# Side-chain swaps in a minibinder against Tlp

The target was the small, acid-soluble spore protein Tlp.

Target sequence: MAKRDDRSNNPERIENIIGNTLQNMDEARDYAKAHSEELSEEEKQEIEQKNERREQSIDGLREELKDEVNDQKNNS

Starting binder sequence: SYREIIATLEEILEAVREGRSVERFRERLRRLAERHPAAKNLLYMLDHVEDGEPLTEDHVEVYLNAFRRRLAAQ

Computed backbone of the complex, before any changes:
């Protein structure tokens, strides 16, 4: 059967990936807050560093979202 | 070049589709990003992969399609 060839990077696809990552960031932050007294400083730092990497991943996807929206305006 | 980045992403997509680990691509992406700063976001794509956050076909395809579009525009 035919598979996705082109034009599969619509904004909603990118938005969904960003949304899932943002939710994971919120859950990690809530976990760190709820267990603040049990977590060591090293463990708290690890959680923040993972969220920092998630933020960097989101920034990259936002750049691609912007490029996709601009491409649709120029070619639609 | 975008061709090198695209070829690497195609290998990553195949690994994801077959349920194989993508960790072996980290070093290749690091070397690519040193020569091609545009590939830096692909390292971030891999960096947040952990238990409960597996790399998806959709995530890889977003970048694959973006670089294919950029190559076609040259």
């Amino acid at each position: 059967m035919a598979k996705r060839d082109d034009r599969s990077n619509n904004p909603e696809r990118i938005e969904n990936i960003i949304g899932n990552t943002l939710q994971n960031m919120d859950e990690a932050r809530d976990y760190a807050k709820a267990h603040s007294e049990e977590l060591s400083e090293e463990e708290k730092q690890e959680i923040e560093q993972k969220n920092e990497r998630r933020e960097q991943s989101i920034d990259g996807l936002r750049e691609e979202l912007k490029d996709e929206v601009n491409d649709q305006k120029n070619n639609s | 070049s975008y061709r090198e980045i695209i070829a690497t992403l195609e290998e990553i997509l195949e690994a994801v589709r077959e349920g194989r680990s993508v960790e072996r691509f980290r070093e290749r992406l690091r070397r690519l990003a040193e020569r091609h700063p545009a590939a830096k976001n692909l390292l971030y794509m891999l960096d947040h992969v952990e238990d409960g956050e597996p790399l998806t076909e959709d995530h890889v395809e977003v970048y694959l399609n973006a670089f294919r579009r950029r190559l076609a525009a040259q």

Every structure and effect reported here was computed rather than measured.

## 1. Tyr44Thr, Asp47Gly

With Tyr44Thr and Asp47Gly in helix 3, the binder was predicted to bind more avidly. Thr44 kept the tyrosine's contact with target Gln56 but lost target Ser57. Gly47 replaced packing against target Arg53 with a backbone hydrogen bond, and binder His48 reached target Arg54. Smaller residues may have let the helix settle closer. Both swaps were carried forward.

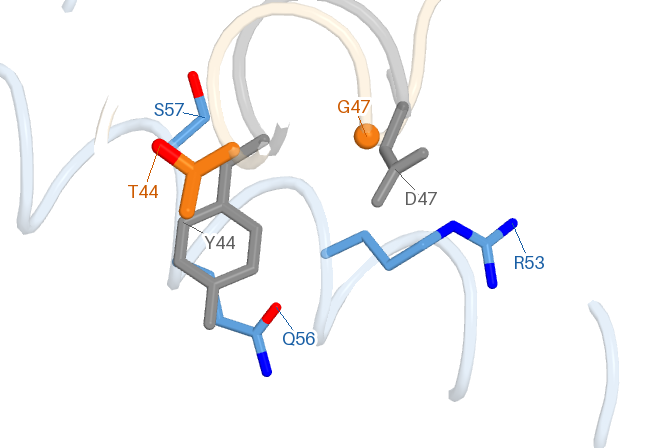
Tyr44Thr and Asp47Gly, with old side chains gray, new ones orange, and target Arg53, Gln56 and Ser57 blue. In every panel, a dashed line is a polar contact in that particular model; only those that persist from model to model count as bonds in the text.

## 2. Glu50Asn, Asp58Lys, Arg69Lys

This mutant was a far weaker predicted binder than the best design so far. Glu50Asn in helix 3 removed a salt bridge to target Lys50, and Asp58Lys in helix 4 removed one to target Arg13. Lys69 still paired with target Asp71 and added target Glu68, so the lost acids seemed the likelier cause.

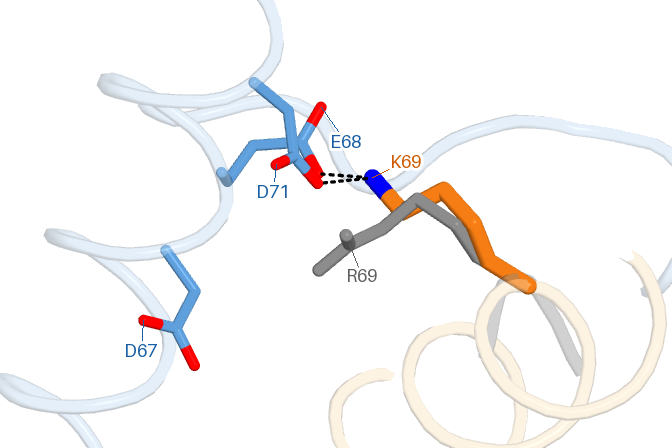
Arg69Lys beside target Asp67, Glu68 and Asp71.

## 3. Gly47Gln, Val62Ile, Arg69Leu

As modelled, this mutant associated far less readily and found no reliable binding position. In helix 4, Val62 had nestled against target Asn9, Arg13 and Ile14, and Arg69 had paired with target Asp71. Added bulk at binder positions 47 and 62, or the lost charge, could have been responsible.

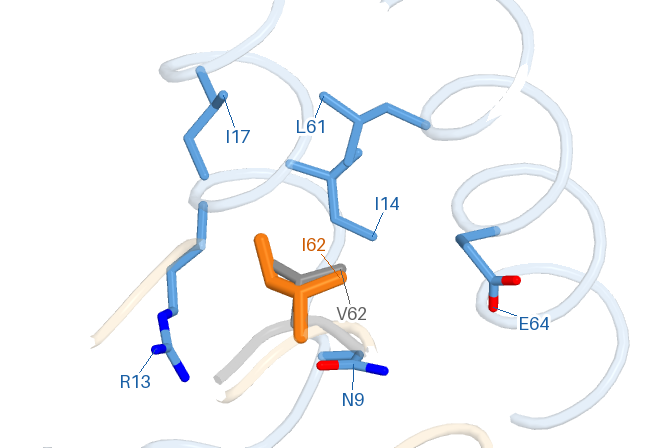
Val62Ile among target Asn9, Arg13 and Ile14.

## 4. Gly47Asp, Asn65Ser

For Gly47Asp with Asn65Ser, binding was expected to be weaker than that of the best design so far. In helix 4, Asn65 had hydrogen-bonded to target Asn9, whereas the shorter serine only grazed target Arg7 and Asn10. Asp47 rested against target Arg53 without glycine's backbone hydrogen bond. Either loss may have mattered.

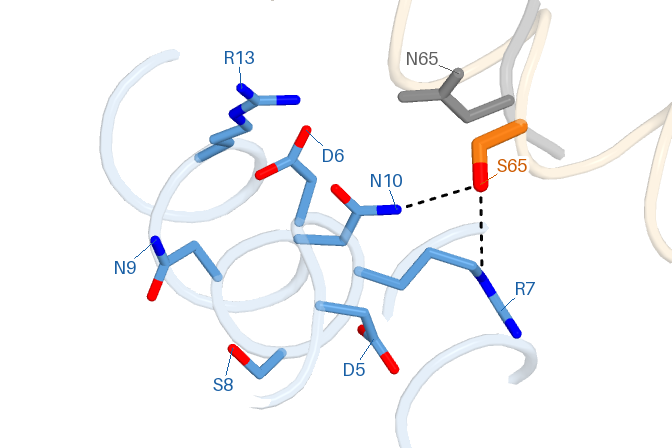
Asn65Ser near target Arg7, Ser8, Asn9 and Asn10.

## 5. His48Asn, Arg69Ile

This mutant bound worse in the prediction. In helix 3, His48 had contacted target Arg54 and Ser57; Asn48 instead hydrogen-bonded to the backbone of target Arg53. Ile69 hardly reached target Asp71 and, being uncharged, could not replace arginine's salt bridge.

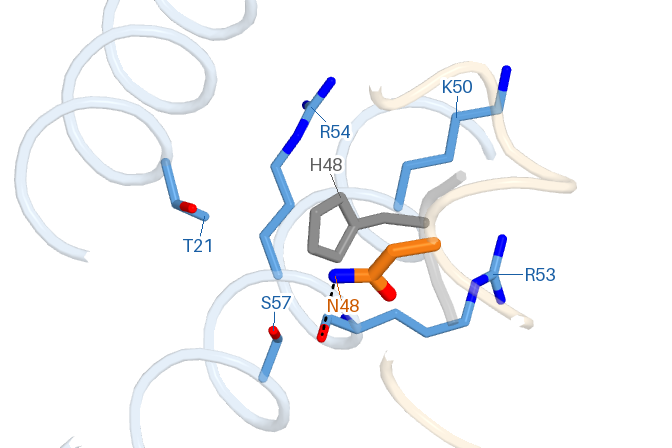
His48Asn near target Arg53, Arg54 and Ser57.

## 6. Asn41Ala, Val62Asp

With Asn41Ala and Val62Asp, the binder was predicted to bind far less avidly, and its placement became uncertain. Alanine in helix 3 could not supply Asn41's hydrogen bond to target Glu63. Asp62 put a charge where valine had met the hydrophobic target Ile14, probably a poor exchange.

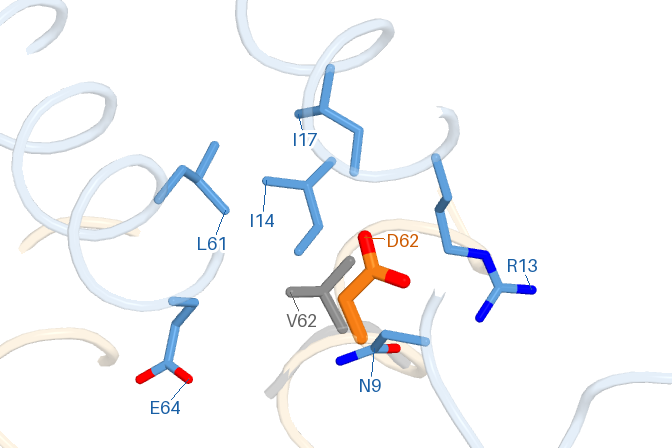
Val62Asp, overlaid on the earlier design's pose, near target Asn9, Arg13 and Ile14.

## 7. Glu50Leu, Val62Ser, Arg70Gln

This mutant was computed to associate far less readily, with no dependable bound arrangement. The swaps removed the charges that had paired Glu50 with target Lys50, and Arg70 in helix 4 with target Glu64 and Asp67. Ser62 also offered less hydrophobic surface than valine. These effects could not be separated.

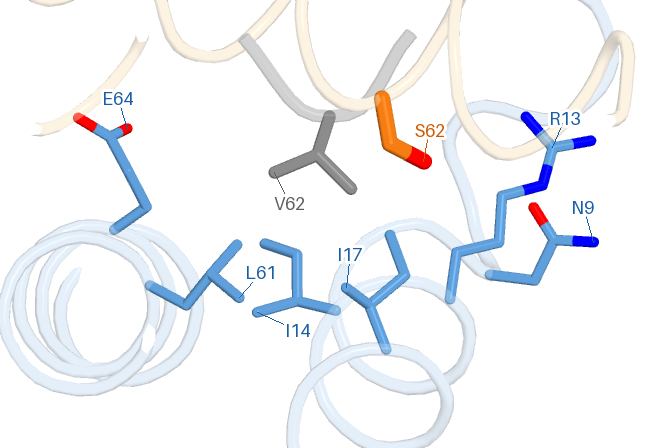
Val62Ser with target Asn9, Arg13 and Ile14.

## 8. His48Tyr, Glu57Asp, Arg70Tyr

For this mutant, expected binding was far weaker, and no convincing complex emerged. Glu57 in helix 4 had made no lasting target contact, so the tyrosines were likelier causes. One replaced His48, which had hydrogen-bonded to target Ser57, and the other removed the charge facing target Glu64 and Asp67.

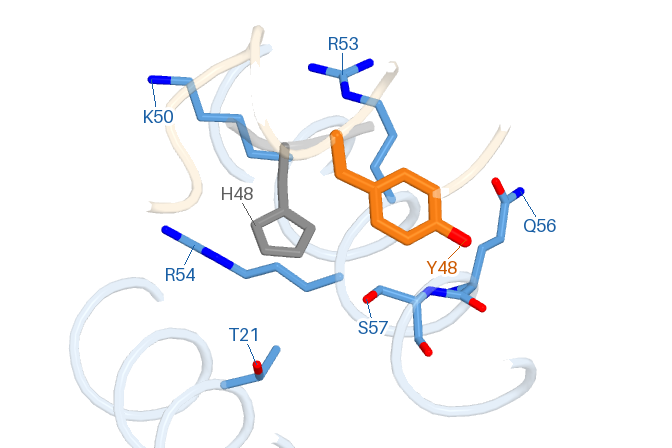
His48Tyr beside target Arg53, Arg54 and Ser57.

## 9. Glu57Arg, Asp58Asn

The Glu57Arg, Asp58Asn mutant bound far worse as modelled. Asn58 still touched target Arg13 but lacked aspartate's salt bridge, while binder position 57 remained unengaged. Making this stretch of helix 4 more positive probably suited the nearby target arginine poorly.

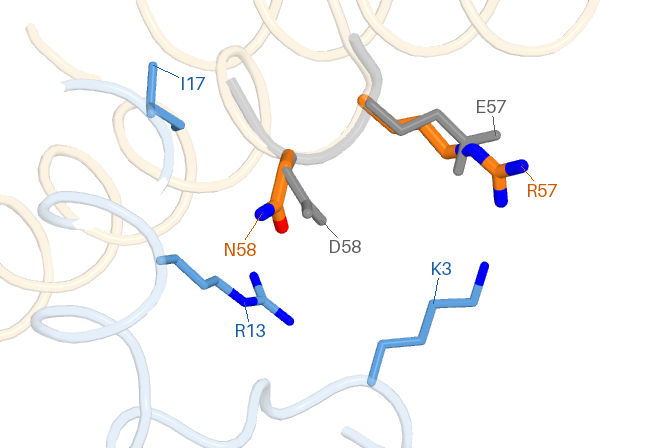
Asp58Asn and Glu57Arg with target Lys3, Arg13 and Ile17.

## 10. Glu57Asp, Asn65Met

With Glu57Asp and Asn65Met, predicted binding fell sharply. Asp57 formed no stable target contact. Met65 lay against target Arg7 and Asn10, giving up asparagine's hydrogen bond to target Asn9, and binder Val62 lost its backbone bond to that residue too. As with Asn65Ser, this suggested that the amide mattered.

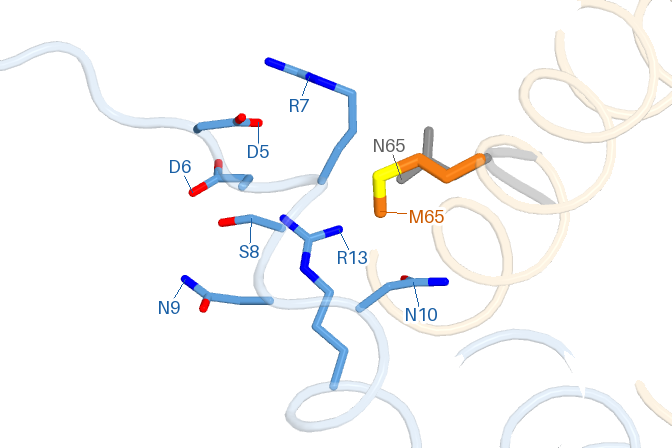
Asn65Met near target Arg7, Asn9 and Asn10.

## 11. Thr44Tyr, Gly47Asp, Leu55Asn

This mutant was a stronger predicted binder than the best design so far. In the loop before helix 4, Leu55 had lacked a steady partner; Asn55 packed against target Ile17 and hydrogen-bonded to target Asn20. The other swaps restored the starting residues, with Tyr44 against target Gln56 and Ser57, and Asp47 against target Arg53. All three were carried forward.

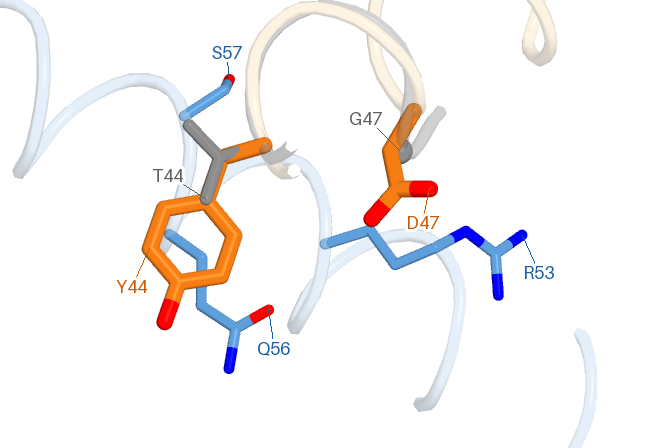
Thr44Tyr and Gly47Asp beside target Arg53, Gln56 and Ser57.

## 12. Asn41Glu, Pro54Ile, Glu57Lys

This mutant was modelled as associating far less readily than the new best design. Glu41 stayed against target Gly60 but lost the hydrogen bond to target Glu63, which may have repelled it. In the loop, Ile54 lost proline's contact with target Asn20. Lys57, like the glutamate, found no lasting partner.

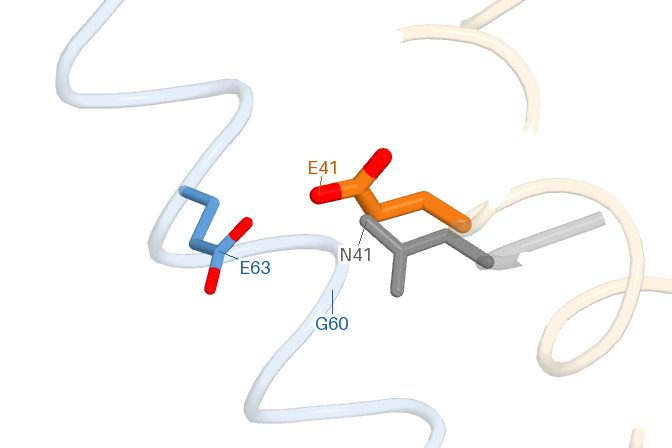
Asn41Glu beside target Gly60 and Glu63.

## 13. Val62Pro, Arg70Glu

For Val62Pro with Arg70Glu, binding was expected to be far weaker, and the binder could not be placed reliably. Proline may have distorted helix 4 where it met target Asn9, while Glu70 replaced the partner of target Glu64 and Asp67 with a like charge.

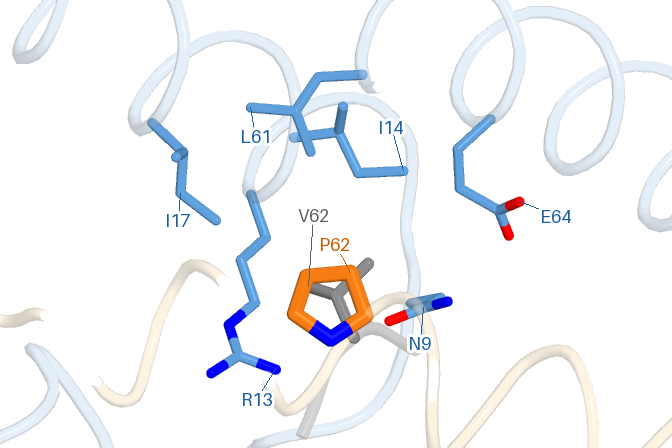
Val62Pro among target Asn9, Arg13 and Ile14.

## 14. Val62Met, Arg69Lys, Arg70Lys

This mutant bound far worse in the prediction. The longer Met62 retained contact with target Ile14 but shifted its other packing from target Asn9 and Arg13 to target Ile17 and Glu64. The lysines preserved most of the arginines' salt bridges, although Lys69 lost target Glu64. Poor fit at position 62 was plausible but was not isolated.

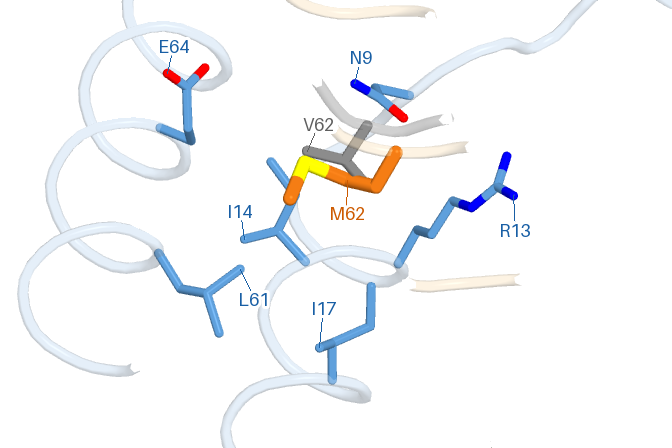
Val62Met among target Asn9, Ile14, Ile17 and Glu64.

## 15. Asp51Asn, Asn65Tyr, Ala66Ser

With these swaps, the binder was predicted to bind far less avidly. Asn51 in helix 3 lost the salt bridge to target Arg53. The binder shifted, perhaps to accommodate the tyrosine, and both Tyr65 and Val62 parted from target Asn9. Ser66 in helix 4 hydrogen-bonded to target Glu64, where alanine had packed, but evidently did not compensate.

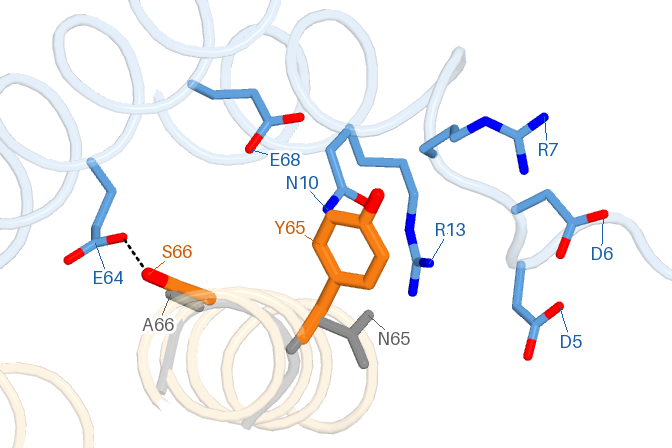
Asn65Tyr and Ala66Ser near target Asn10, Glu64 and Glu68.

## 16. Tyr44Ser, Asp51Phe, Val62Thr

This mutant was a far weaker predicted binder than the best design so far. Ser44 still touched target Gln56 and Ser57. Phe51 lay against target Lys50, Arg53 and Arg54 without aspartate's salt bridge, and the more polar Thr62 lost contact with target Arg13. Either loss may have contributed.

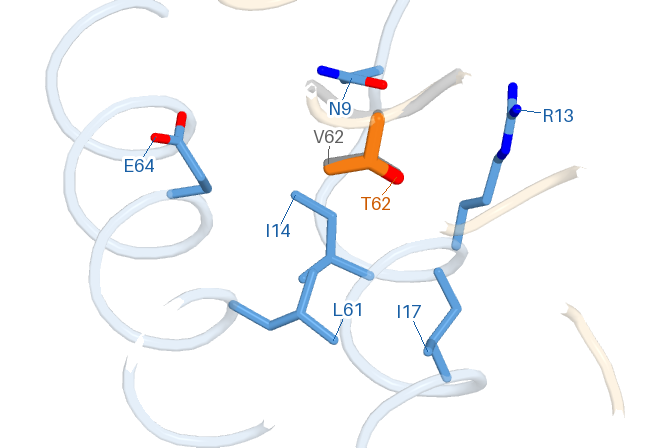
Val62Thr among target Asn9, Arg13 and Ile14.

## Final design and target preferences

Mutant 11 was the best design overall. It differed from the start only by Leu55Asn, so that swap accounted for its far stronger predicted binding relative to the starting binder.

Final binder sequence: SYREIIATLEEILEAVREGRSVERFRERLRRLAERHPAAKNLLYMLDHVEDGEPNTEDHVEVYLNAFRRRLAAQ

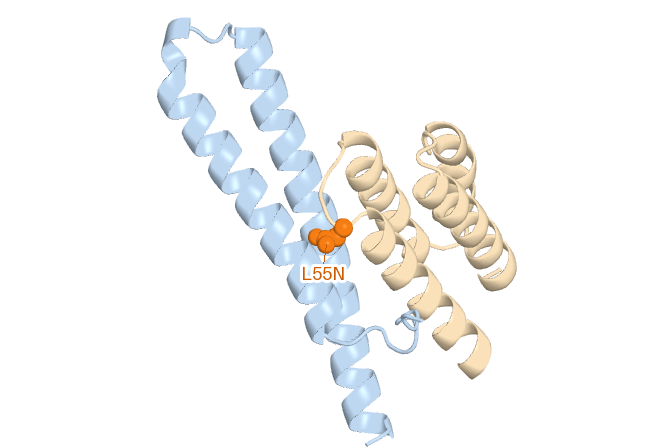
The final complex, with the target pale blue, the binder pale orange and the Leu55Asn side chain as orange spheres.

The predictions favored a polar loop residue, Asn55, able to reach target Ile17 and Asn20. The other preferences were inferred from combined swaps. Binder charges mirrored the target's: acidic Asp51 and Glu53 faced target Arg53 and Arg54, Asp58 and Glu61 faced target Arg13, and basic Arg69 and Arg70 met the target's acidic stretch from Glu64 to Asp71. Compact, hydrophobic Val62 fitted against target Ile14, while the amides of Asn41 and Asn65 bonded to target Glu63 and Asn9, respectively.

Binder positions 44 and 47 tolerated smaller residues. The predictions disfavored designs that neutralized or reversed the paired charges, replaced those amides, or changed the size or polarity of Val62.